# Antibody edits against a glycosyltransferase from the Enterobacter cloacae complex

The target comes from a family 2 glycosyltransferase and may be a single domain of it: MKLTVIVVLYNKIFIESNTLLSLRDCNLDNVRVVVFNNGPYQLDENEFSELSFNKCNNHEIQIMQDITNLPLSIIYNRIIAENSDSNFIMLLDDDTIIPKDYFDF

The starting binder is an antibody Fv: VH: EVQLVESGGGLVQPGGSLRLSCAASGFTKGAYAQSWVRQAPGKGLEWVATIRLFDGDTYYLDSVKGRFTISRDSSKNTLYLQMNSLRAEDTAVYYCAPERSLRYLYWGQGTLVTVSS VL: DIQMTQSPSSLSASVGDRVTITCKASQNAGFKLAWYQQKPGKAPKTLIYLGDLLETGVPSRFSGSGSGTDFTLTISSLQPEDFATYFCLQKNNGIITFGQGTKVEIK

The predicted pose of the binder on its target:
């Protein structure tokens, strides 16, 4: 079973997102995390490594960007279409502190 | 290497005004905000104000809201702090520091503001 | 707004000692907490940012832990150059708050 978690950023760098910071400590086995930067500025994807997402062995990270400030519905539909292998989709904002046991199976 | 030079401090009476400047020599790569932080003689550090470089949004310590204004001139790579209605408790060395999410990447040497009758 | 309570306000220790400094936030600070070192007459220096990430060039004897309201800076084996004042700071809704500082002195 595969879960896709979508985090949409606006007007912040990766390490400013409480959602991304808190996800580092979660059990992300069989979880794909899609980080969509909605602008207004392009981010350097290499800076994602500052988050140190290395606590989980069976997860994947996908970074997407479109700095034109798209409506959320368009962003979600695009990500869902590109991740049709997932049984579940979870939508998170960029500034929520996620409990470490949130994804416990 | 980035050098930061604060200037504009001095002695001023209560109720007076000063404008502090912070000129950067070089590019502060990685910074997403710039802050003013002060330290009263013999005391700890106190954040005063921040301006975000992306959108120009500003944030202030409650005790300085309405009296202080942070601003930036990007063409001169210079940060300003306009301080009005100064009080004795504003006496401190004022530092400017570029920020990347709680990392103050560089600090200047500071400029002293003394508010005294 | 969030208040930071830093403990202890001072301590005496010997080279080689394990030193622990704590900060407690009055509200949940998440991971937006950093630790700074300041020596007399010098500007502060970043040690730890975002709760537990080590700044480039900072020795591995420094470590940060905690999240939410309780945060700890640990120096596993104190060195002569580590005698300084240490500050925590946090950011919440764009507002930055420093702890009052912990002075680490030679015993």
């Amino acid at each position: 079973m595969k879960l896709t978690v979508i985090v949409v950023l606006y007007n912040k760098i990766f390490i400013e997102s409480n959602t991304l910071l808190s996800l580092r400590d979660c059990n992300l086995d069989n979880v794909r995390v899609v980080v969509f930067n909605n602008g207004p500025y392009q981010l350097d994807e290499n800076e994602f490594s500052e988050l140190s997402f290395n606590k989980c062995n069976n997860h994947e990270i996908q970074i997407m960007q479109d700095i034109t400030n798209l409506p959320l519905s368009i962003i979600y539909n695009r990500i869902i279409a590109e991740n049709s292998d997932s049984n579940f989709i979870m939508l998170l904002d960029d500034d929520t502190i996620i409990p470490k046991d949130y994804f416990d199976f | 290497e980035v050098q930061l030079v604060e200037s504009g401090g001095g002695l001023v009476q209560p109720g007076g005004s000063l404008r502090l400047s912070c000129a950067a020599s070089g590019f502060t790569k990685g910074a997403y905000a710039q802050s003013w932080v002060r330290q009263a003689p013999g005391k700890g550090l106190e954040w005063v104000a921040t301006i975000r470089l992306f959108d120009g949004d500003t944030y202030y310590l409650d005790s300085v809201k309405g009296r202080f204004t942070i601003s930036r001139d990007s063409s001169k790579n210079t940060l300003y702090l306009q301080m009005n209605s100064l009080r004795a408790e504003d006496t401190a060395v004022y530092y400017c520091a570029p920020e990347r999410s709680l990392r103050y990447l560089y600090w200047g040497q500071g400029t002293l503001v003394t508010v005294s009758s | 707004d969030i208040q930071m309570t830093q403990s202890p306000s001072s301590l005496s220790a010997s080279v080689g000692d394990r030193v622990t400094i704590t900060c407690k936030a009055s509200q949940n600070a998440g991971f937006k907490l950093a630790w700074y070192q300041q020596k007399p007459g010098k500007a502060p220096k970043t040690l730890i940012y975002l709760g537990d990430l080590l700044e480039t060039g900072v020795p591995s004897r420094f470590s940060g832990s905690g999240s939410g309201t309780d945060f700890t800076l640990t120096i596993s084996s104190l060195q002569p150059e580590d005698f300084a004042t240490y500050f925590c700071l946090q950011k919440n809704n764009g507002i930055i708050t420093f702890g009052q500082g912990t002075k680490v002195e030679i015993k």

The site combines helical target residues (I15, E16, N18, L21, S22, R24, D25, N46, E47, E50, L51) with loop residues (N11, K12, S17, Y41, D44, S52, K55, I97). Binder residues carry H: for the heavy chain or L: for the light chain, and target residues have no prefix. Numbering is sequential along each chain.

All structures and outcomes here come from prediction, and none has been measured. Each variant is compared with the parent sequence, the best design up to that point. The first parent is the starting Fv, which the model cannot place reliably on the target.

## CDR-H2 and the light-chain loops

What follows when H:F54→L in CDR-H2 is paired with L:F31→H in CDR-L1? The variant ranks worse. One phenylalanine becomes aliphatic and the other polar, but neither design has a dependable pose, so contacts cannot explain the decline.

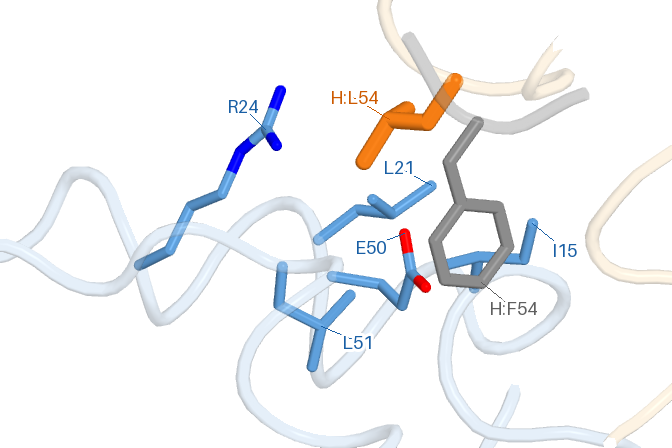
H:F54→L with target I15, L21, R24, E50 and L51, the old binder overlaid on the new pose; in close-ups, old side chains are gray, new ones orange and target residues blue. Dashes in these pictures mark polar contacts in a single prediction; the text goes by what most predictions agree on, which may be fewer bonds.

How does H:F54→L fare alongside H:Y32→S in CDR-H1 and L:G94→Y in CDR-L3? The combination is computed to be unfavorable. It removes heavy-chain rings and adds a light-chain ring, and the placement remains too uncertain to interpret.

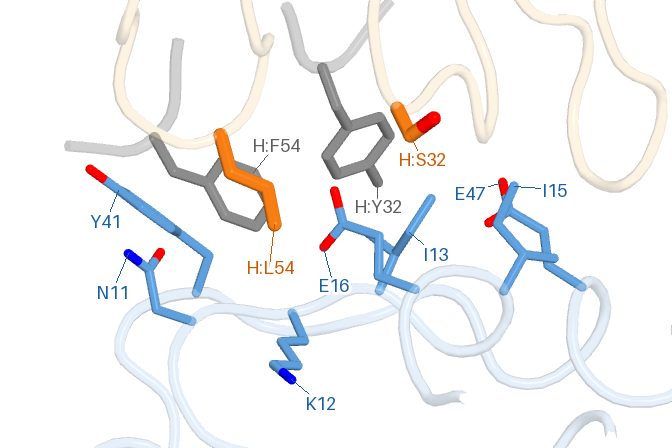
H:F54→L and H:Y32→S with target N11, K12, I13, I15, E16, Y41 and E47.

What about H:Y32→F, H:S101→H in CDR-H3 and L:L50→Y in CDR-L2? Computed binding goes down. Dropping a hydroxyl at H:32 and adding rings at the other positions yields no settled pose, so the starting sequence remains the parent.

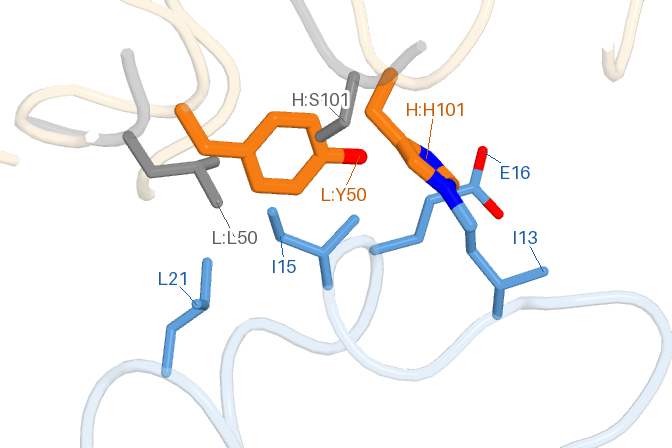
L:L50→Y and H:S101→H with target I13, I15, E16 and L21.

Where does H:F54→L rank when joined by H:D57→S and L:F31→A? It ranks better, and this variant becomes the parent. A credible pose appears: H:L54 rests against Y41 and hydrogen-bonds to it through its own backbone, while L:A31 meets the hydrophobic L21. H:S57 has no consistent partner. The leucine was also in earlier, lower-ranked variants, so it is not sufficient alone. Less bulk at L:31 or less negative charge at H:57 may help the surfaces meet.

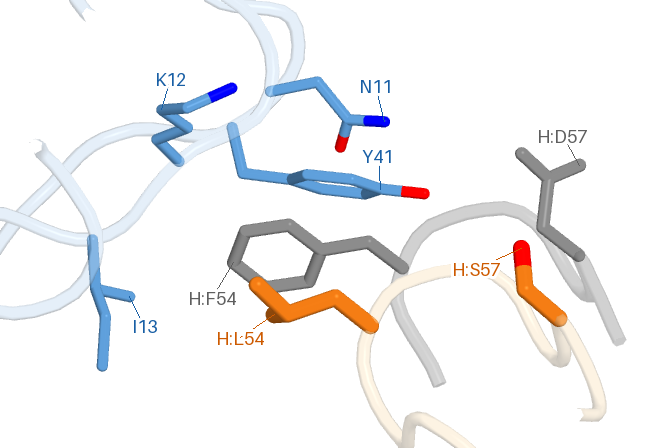
H:F54→L and H:D57→S with target N11, K12, I13 and Y41.

What do H:K29→F, L:G30→V and L:G94→N do together? They are predicted to stabilize the complex and are carried forward. Their own contacts explain little: H:29 stays off the target, L:30 still only grazes I97, and L:N94 brushes E16. Elsewhere, H:D55 settles against Y41 and L:A31 against N18. Meanwhile H:L54 loses its backbone hydrogen bond, and L:K32 leaves E16 and approaches the similarly charged R24.

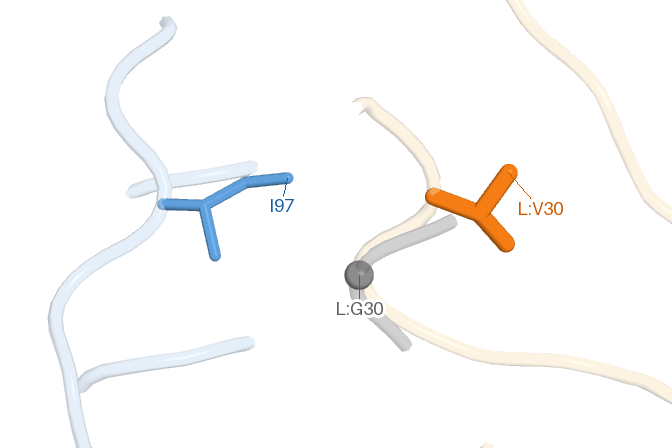
L:G30→V with target I97.

How does the new parent respond to H:D55→R, L:L53→I and L:N94→Q? The variant ranks far worse and cannot be placed reliably. In the parent, H:D55 hydrogen-bonds to N11 and lies against Y41, L:L53 leans on S52, and L:N94 skims E16. Swapping a short acid for a long base is the most drastic change and a plausible cause, though it is not tested alone.

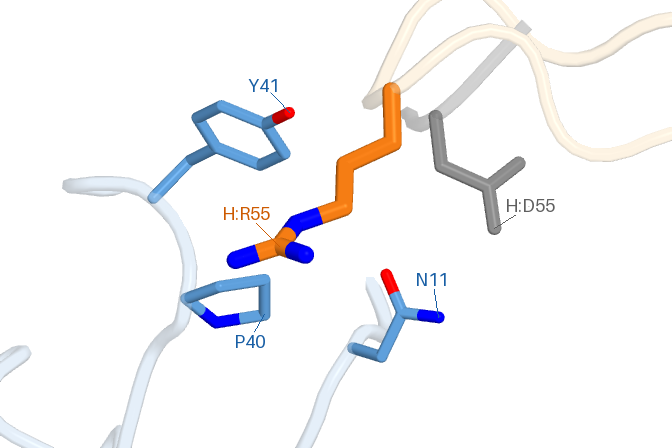
H:D55→R with target N11, P40 and Y41.

What is the effect of H:R52→Y, L:K32→R and L:L53→A? They are predicted to destabilize the complex greatly, leaving the pose unresolved. The parent's H:R52 hydrogen-bonds to the side chain and backbone of N11 and forms a salt bridge with E16, a charge pairing that tyrosine cannot supply. L:K32, which lies against L21 and pairs with D25, keeps its charge as arginine, while alanine shortens the side chain facing S52. The loss of H:R52 is the likeliest explanation.

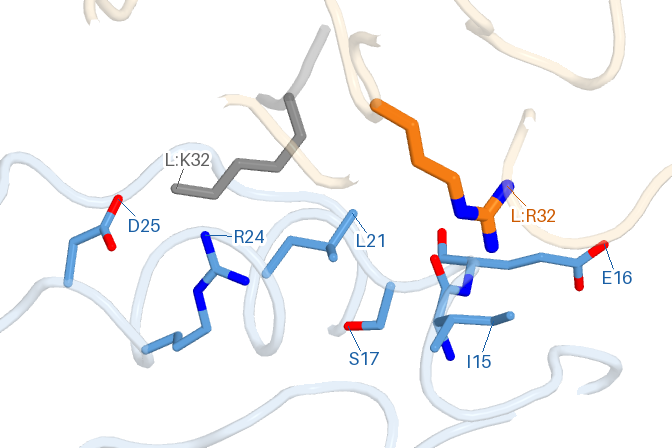
L:K32→R with target I15, E16, S17, L21, R24 and D25, the variant overlaid on the earlier design's pose.

## CDR-H3 and CDR-H2

What happens with H:L53→V, H:R100→D, H:S101→L and L:N94→Y? Computed binding falls sharply, and no trustworthy pose remains. H:R100 in the parent lies along I15 and E50 and forms salt bridges with E47 and E50, so an aspartate would probably be repelled. Leucine also adds bulk where H:S101 meets I15. The other edited positions have only glancing contacts, H:L53 with I13 and L:N94 with E16.

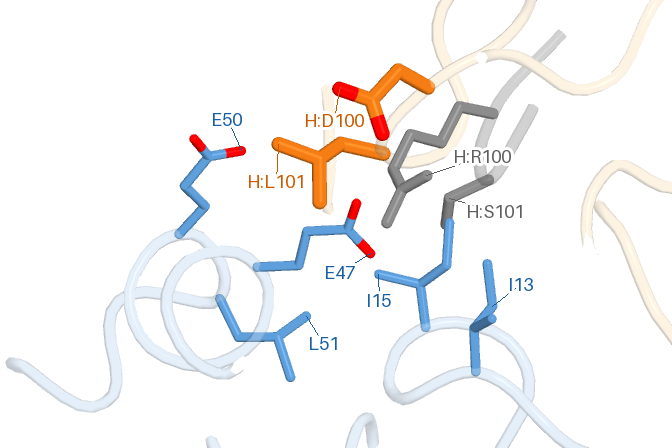
H:R100→D and H:S101→L with target I13, I15, E47, E50 and L51.

How do H:R52→L, H:L54→Y, H:S101→T and L:L53→K compare with the parent? They are computed to be strongly unfavorable, and the placement becomes uncertain. Leucine cannot reproduce the polar bonds of H:R52 to N11 and E16. Tyrosine may also crowd the spot where H:L54 nestles among N11, K12, I13 and Y41. The effects of a branched residue beside I15 and a charge beside S52 cannot be separated from these.

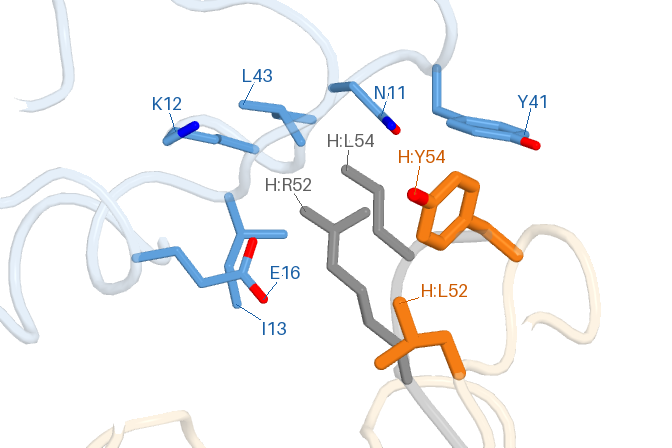
H:L54→Y and H:R52→L with target N11, K12, I13, E16, Y41 and L43, the variant overlaid on the earlier design's pose.

Where do H:R52→V, H:L53→P and L:L50→G leave the design? It ranks far worse, without a dependable pose. Valine again removes the side chain that engages N11 and E16. Proline restricts the CDR-H2 backbone near I13, and glycine may loosen CDR-L2, where the backbone of L:L50 hydrogen-bonds to R24.

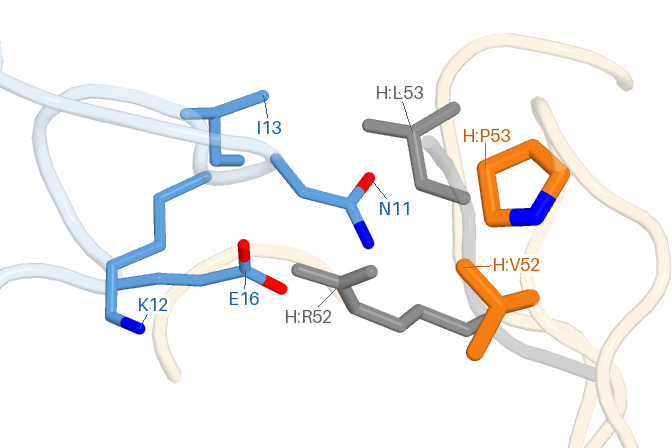
H:R52→V and H:L53→P with target N11, K12, I13 and E16, the variant overlaid on the earlier design's pose.

## CDR-L1, CDR-L2 and the heavy-chain loops

What comes of combining H:A31→I, H:L102→G, L:A29→V and L:K32→R? Computed binding goes up, and this variant becomes the parent. The pose shifts. L:R32 gives up the lysine's pairing with D25 and its closeness to R24. It now hydrogen-bonds to N18 and the backbones of I15 and E16, while lying against E16 and L21. Arginine's broad guanidinium group suits such a cluster of acceptors, and its earlier appearance came with the loss of H:R52.

H:I31 gains a hydrophobic contact with L43, H:G102 grazes I15, and L:V29 loses the alanine's light touch on N18 and I97. H:Y32 reaches E47 and the D44 backbone, and H:R100 settles against E47, although H:D55 and L:A31 lose packing. No single edit can be credited.

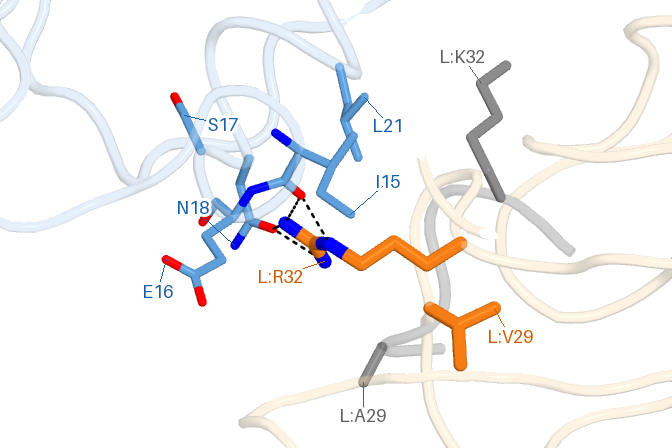
L:K32→R and L:A29→V with target I15, E16, S17, N18 and L21, the old binder overlaid on the new pose.

How does the light chain take L:N28→Q, L:D52→L and the framework edit L:Y49→W? The set is predicted to destabilize the complex substantially. L:Q28 and L:W49 make fuller contact with I97 and E50, respectively, but L:L52 only brushes R24, where the aspartate formed salt bridges with R24 and K55. Some heavy-chain contacts also go, including the hydrogen bond from H:Y32 to the D44 backbone. The added packing apparently cannot make up for these losses.

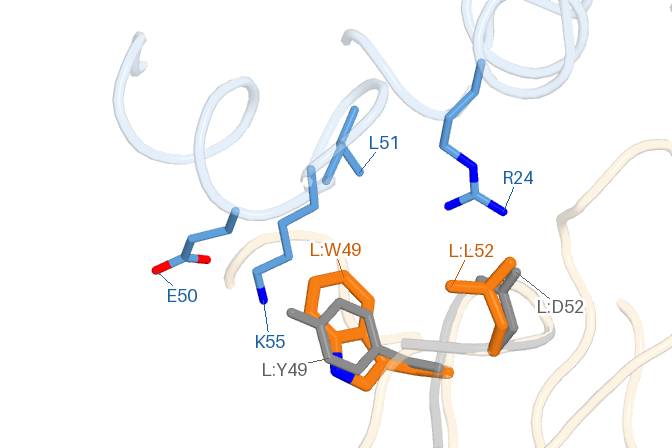
L:D52→L and L:Y49→W with target R24, E50, L51 and K55.

What do H:L54→I, H:D55→E and H:S101→D produce? The variant ranks far worse. H:S101 in the parent hydrogen-bonds to E47 and E50, whereas aspartate puts a negative charge beside both, which probably costs the most. H:E55 also loses the shorter acid's hydrogen bond to N11. H:I54 gains a backbone hydrogen bond to Y41 but gives up the leucine's packing with N11, K12 and I13.

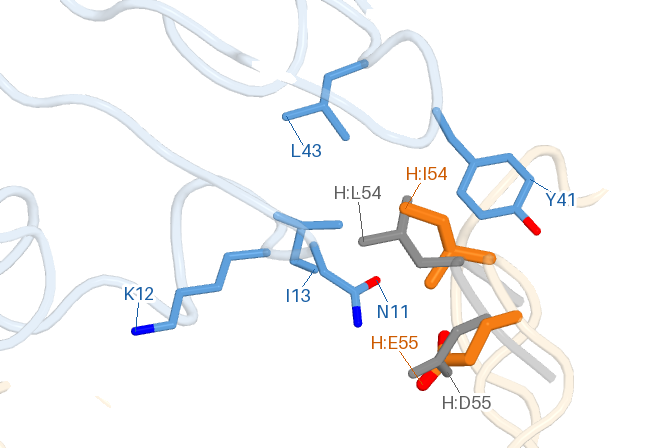
H:L54→I and H:D55→E with target N11, K12, I13, Y41 and L43.

What if H:R52→Y, H:S101→L, L:R32→V and L:D52→S are made at once? Computed binding drops steeply, and the model can no longer place the antibody. The edits remove the side chains that bond to N11 and E16, to E47 and E50, to N18 and the nearby backbone, and to R24 and K55, respectively. Any of these losses could matter.

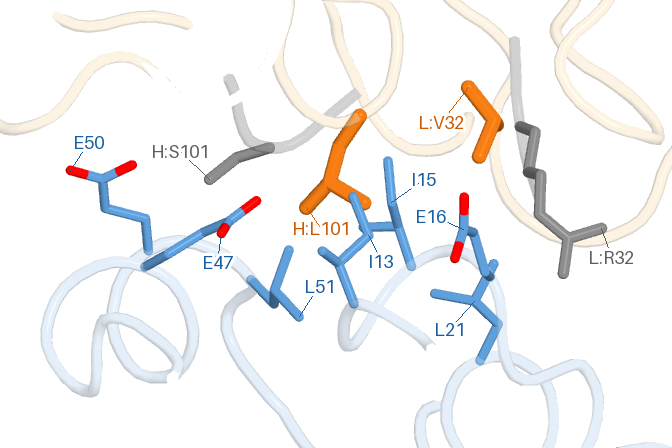
L:R32→V and H:S101→L with target I13, I15, E16, L21, E47, E50 and L51, the variant overlaid on the earlier design's pose.

How do H:G102→D, L:V30→Y, L:L50→P and L:L53→W fare? They are computed to be highly unfavorable, with no settled pose. In the parent, L:V30 fits against L21 and I97, L:L50 against I15 and L51, and L:L53 against L51 and S52. Large rings and a proline may disrupt this largely hydrophobic fit, while aspartate brings charge close to I15.

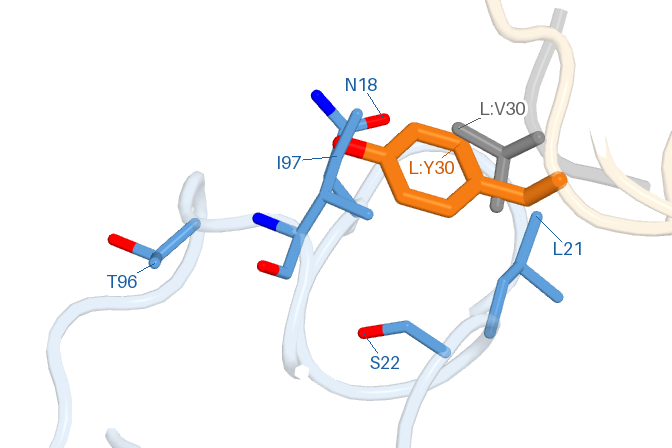
L:V30→Y with target N18, L21, S22, T96 and I97, the variant overlaid on the earlier design's pose.

What results from H:L54→G with L:A31→H? The pair is predicted to stabilize the complex, and both edits are kept. Alanine at L:31 only skimmed R24, but histidine lies against L21 and R24 and hydrogen-bonds to R24, D25 and the L21 backbone. Its ring can both donate and accept hydrogen bonds, which suits this mixed surface. L:N28, L:V30 and H:S101 gain packing, while L:R32 loses its bond to the E16 backbone and L:L50 leaves I15.

Glycine at H:54 retains only a faint touch on Y41, so the leucine's packing appears dispensable here. Histidine at L:31 was also in the lower-ranked first variant, suggesting that its value depends on the surrounding sequence and pose.

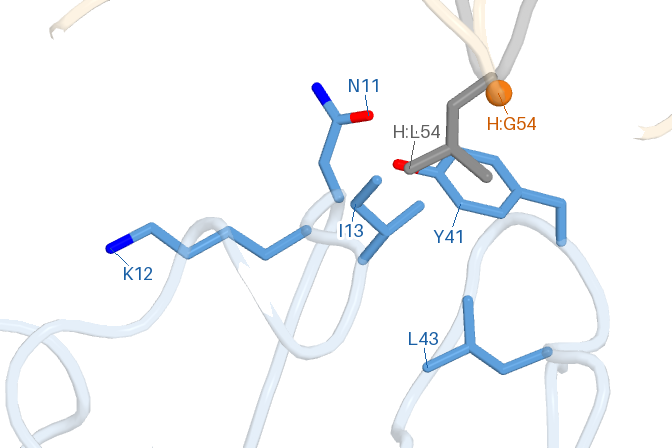
H:L54→G with target N11, K12, I13, Y41 and L43.

How does this parent respond to H:R52→F, H:D55→Y, H:R100→D and L:L53→F? The variant ranks far worse, and its placement is unreliable. Phenylalanine removes the bonds from H:R52 to N11 and E16, and aspartate reverses the charge of H:R100, which now pairs with D44 and E50. These changes probably outweigh the rings added at H:55, near N11 and Y41, and at L:53, near S52.

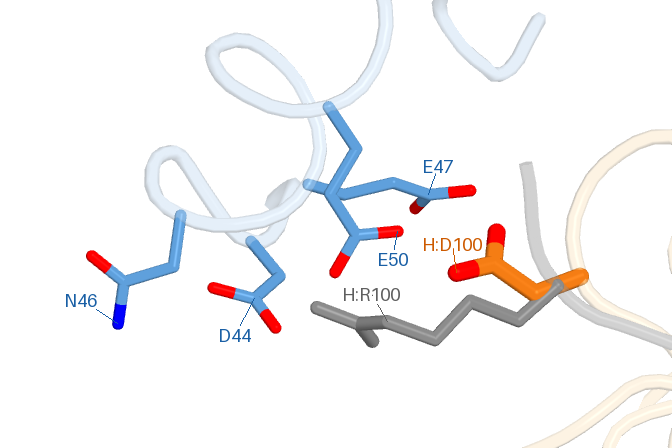
H:R100→D with target D44, N46, E47 and E50, the variant overlaid on the earlier design's pose.

What about H:R100→N, H:S101→N and L:R32→S? They are predicted to destabilize the complex severely, leaving no credible pose. All the replacements can hydrogen-bond, but H:N100 cannot form salt bridges with D44 and E50, and L:S32 is probably too short to span I15, N18 and L21. H:N101 may also fit less well than serine beside E47 and E50. Polarity alone seems insufficient.

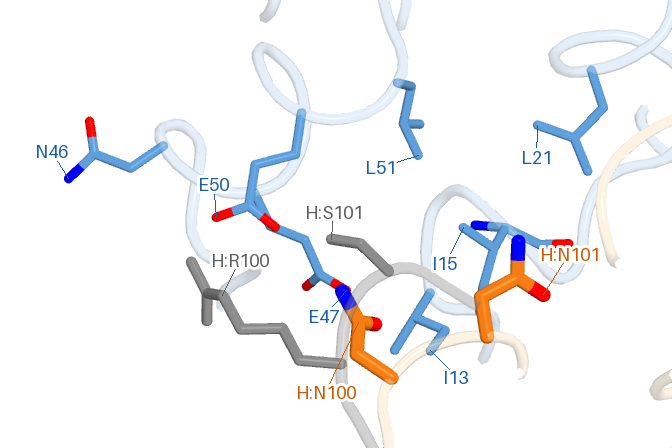
H:R100→N and H:S101→N with target I13, I15, L21, N46, E47, E50 and L51, the variant overlaid on the earlier design's pose.

## The whole interface

The best design is the variant that introduced H:L54→G and L:A31→H. It ranks far better than the start and has a confidently predicted interface. Relative to the start, it carries H:K29→F, H:A31→I, H:F54→G, H:D57→S, H:L102→G, L:A29→V, L:G30→V, L:F31→H, L:K32→R and L:G94→N.

Its sequence is: VH: EVQLVESGGGLVQPGGSLRLSCAASGFTFGIYAQSWVRQAPGKGLEWVATIRLGDGSTYYLDSVKGRFTISRDSSKNTLYLQMNSLRAEDTAVYYCAPERSGRYLYWGQGTLVTVSS VL: DIQMTQSPSSLSASVGDRVTITCKASQNVVHRLAWYQQKPGKAPKTLIYLGDLLETGVPSRFSGSGSGTDFTLTISSLQPEDFATYFCLQKNNNIITFGQGTKVEIK

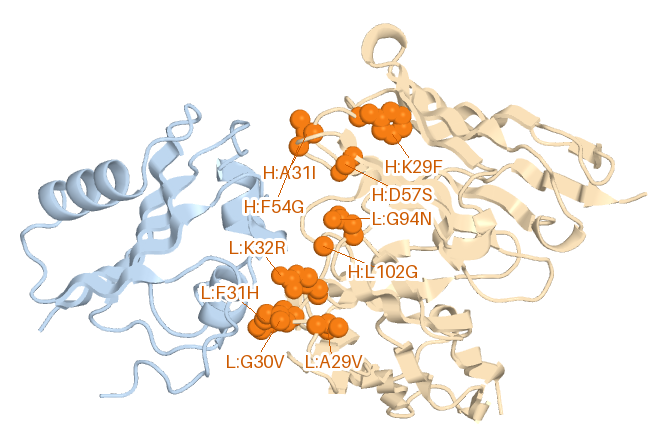
The whole final complex, with the target pale blue, the binder pale orange and side chains that differ from the start as orange spheres.

On the heavy chain, the predictions favor positive charge facing the target's acids: H:R52 at N11 and E16, H:R100 at D44 and E50, and H:R103 at E50. Between the CDR-H3 arginines, the small H:S101 hydrogen-bonds to E47 and E50. H:54 can do without a side chain.

On the light chain, they favor an acid at L:52 for R24 and K55, histidine at L:31 for L21, R24 and D25, and arginine at L:32 for N18 and the I15 backbone. Moderate aliphatic side chains suit L:30 against L21 and I97, L:50 against L51, and L:53 against S52. L:N28 adds contact with I97, and the framework contributes hydrogen bonds from L:Y49 to the E50 backbone and from L:S67 to D25.

The predictions disfavor replacing H:R52 or H:R100, putting acids at H:100 or H:101, removing the charge at L:52, shortening L:R32, and placing large rings at L:30 or L:53. Because every variant combines edits, these preferences are inferences from recurring outcomes and modelled contacts.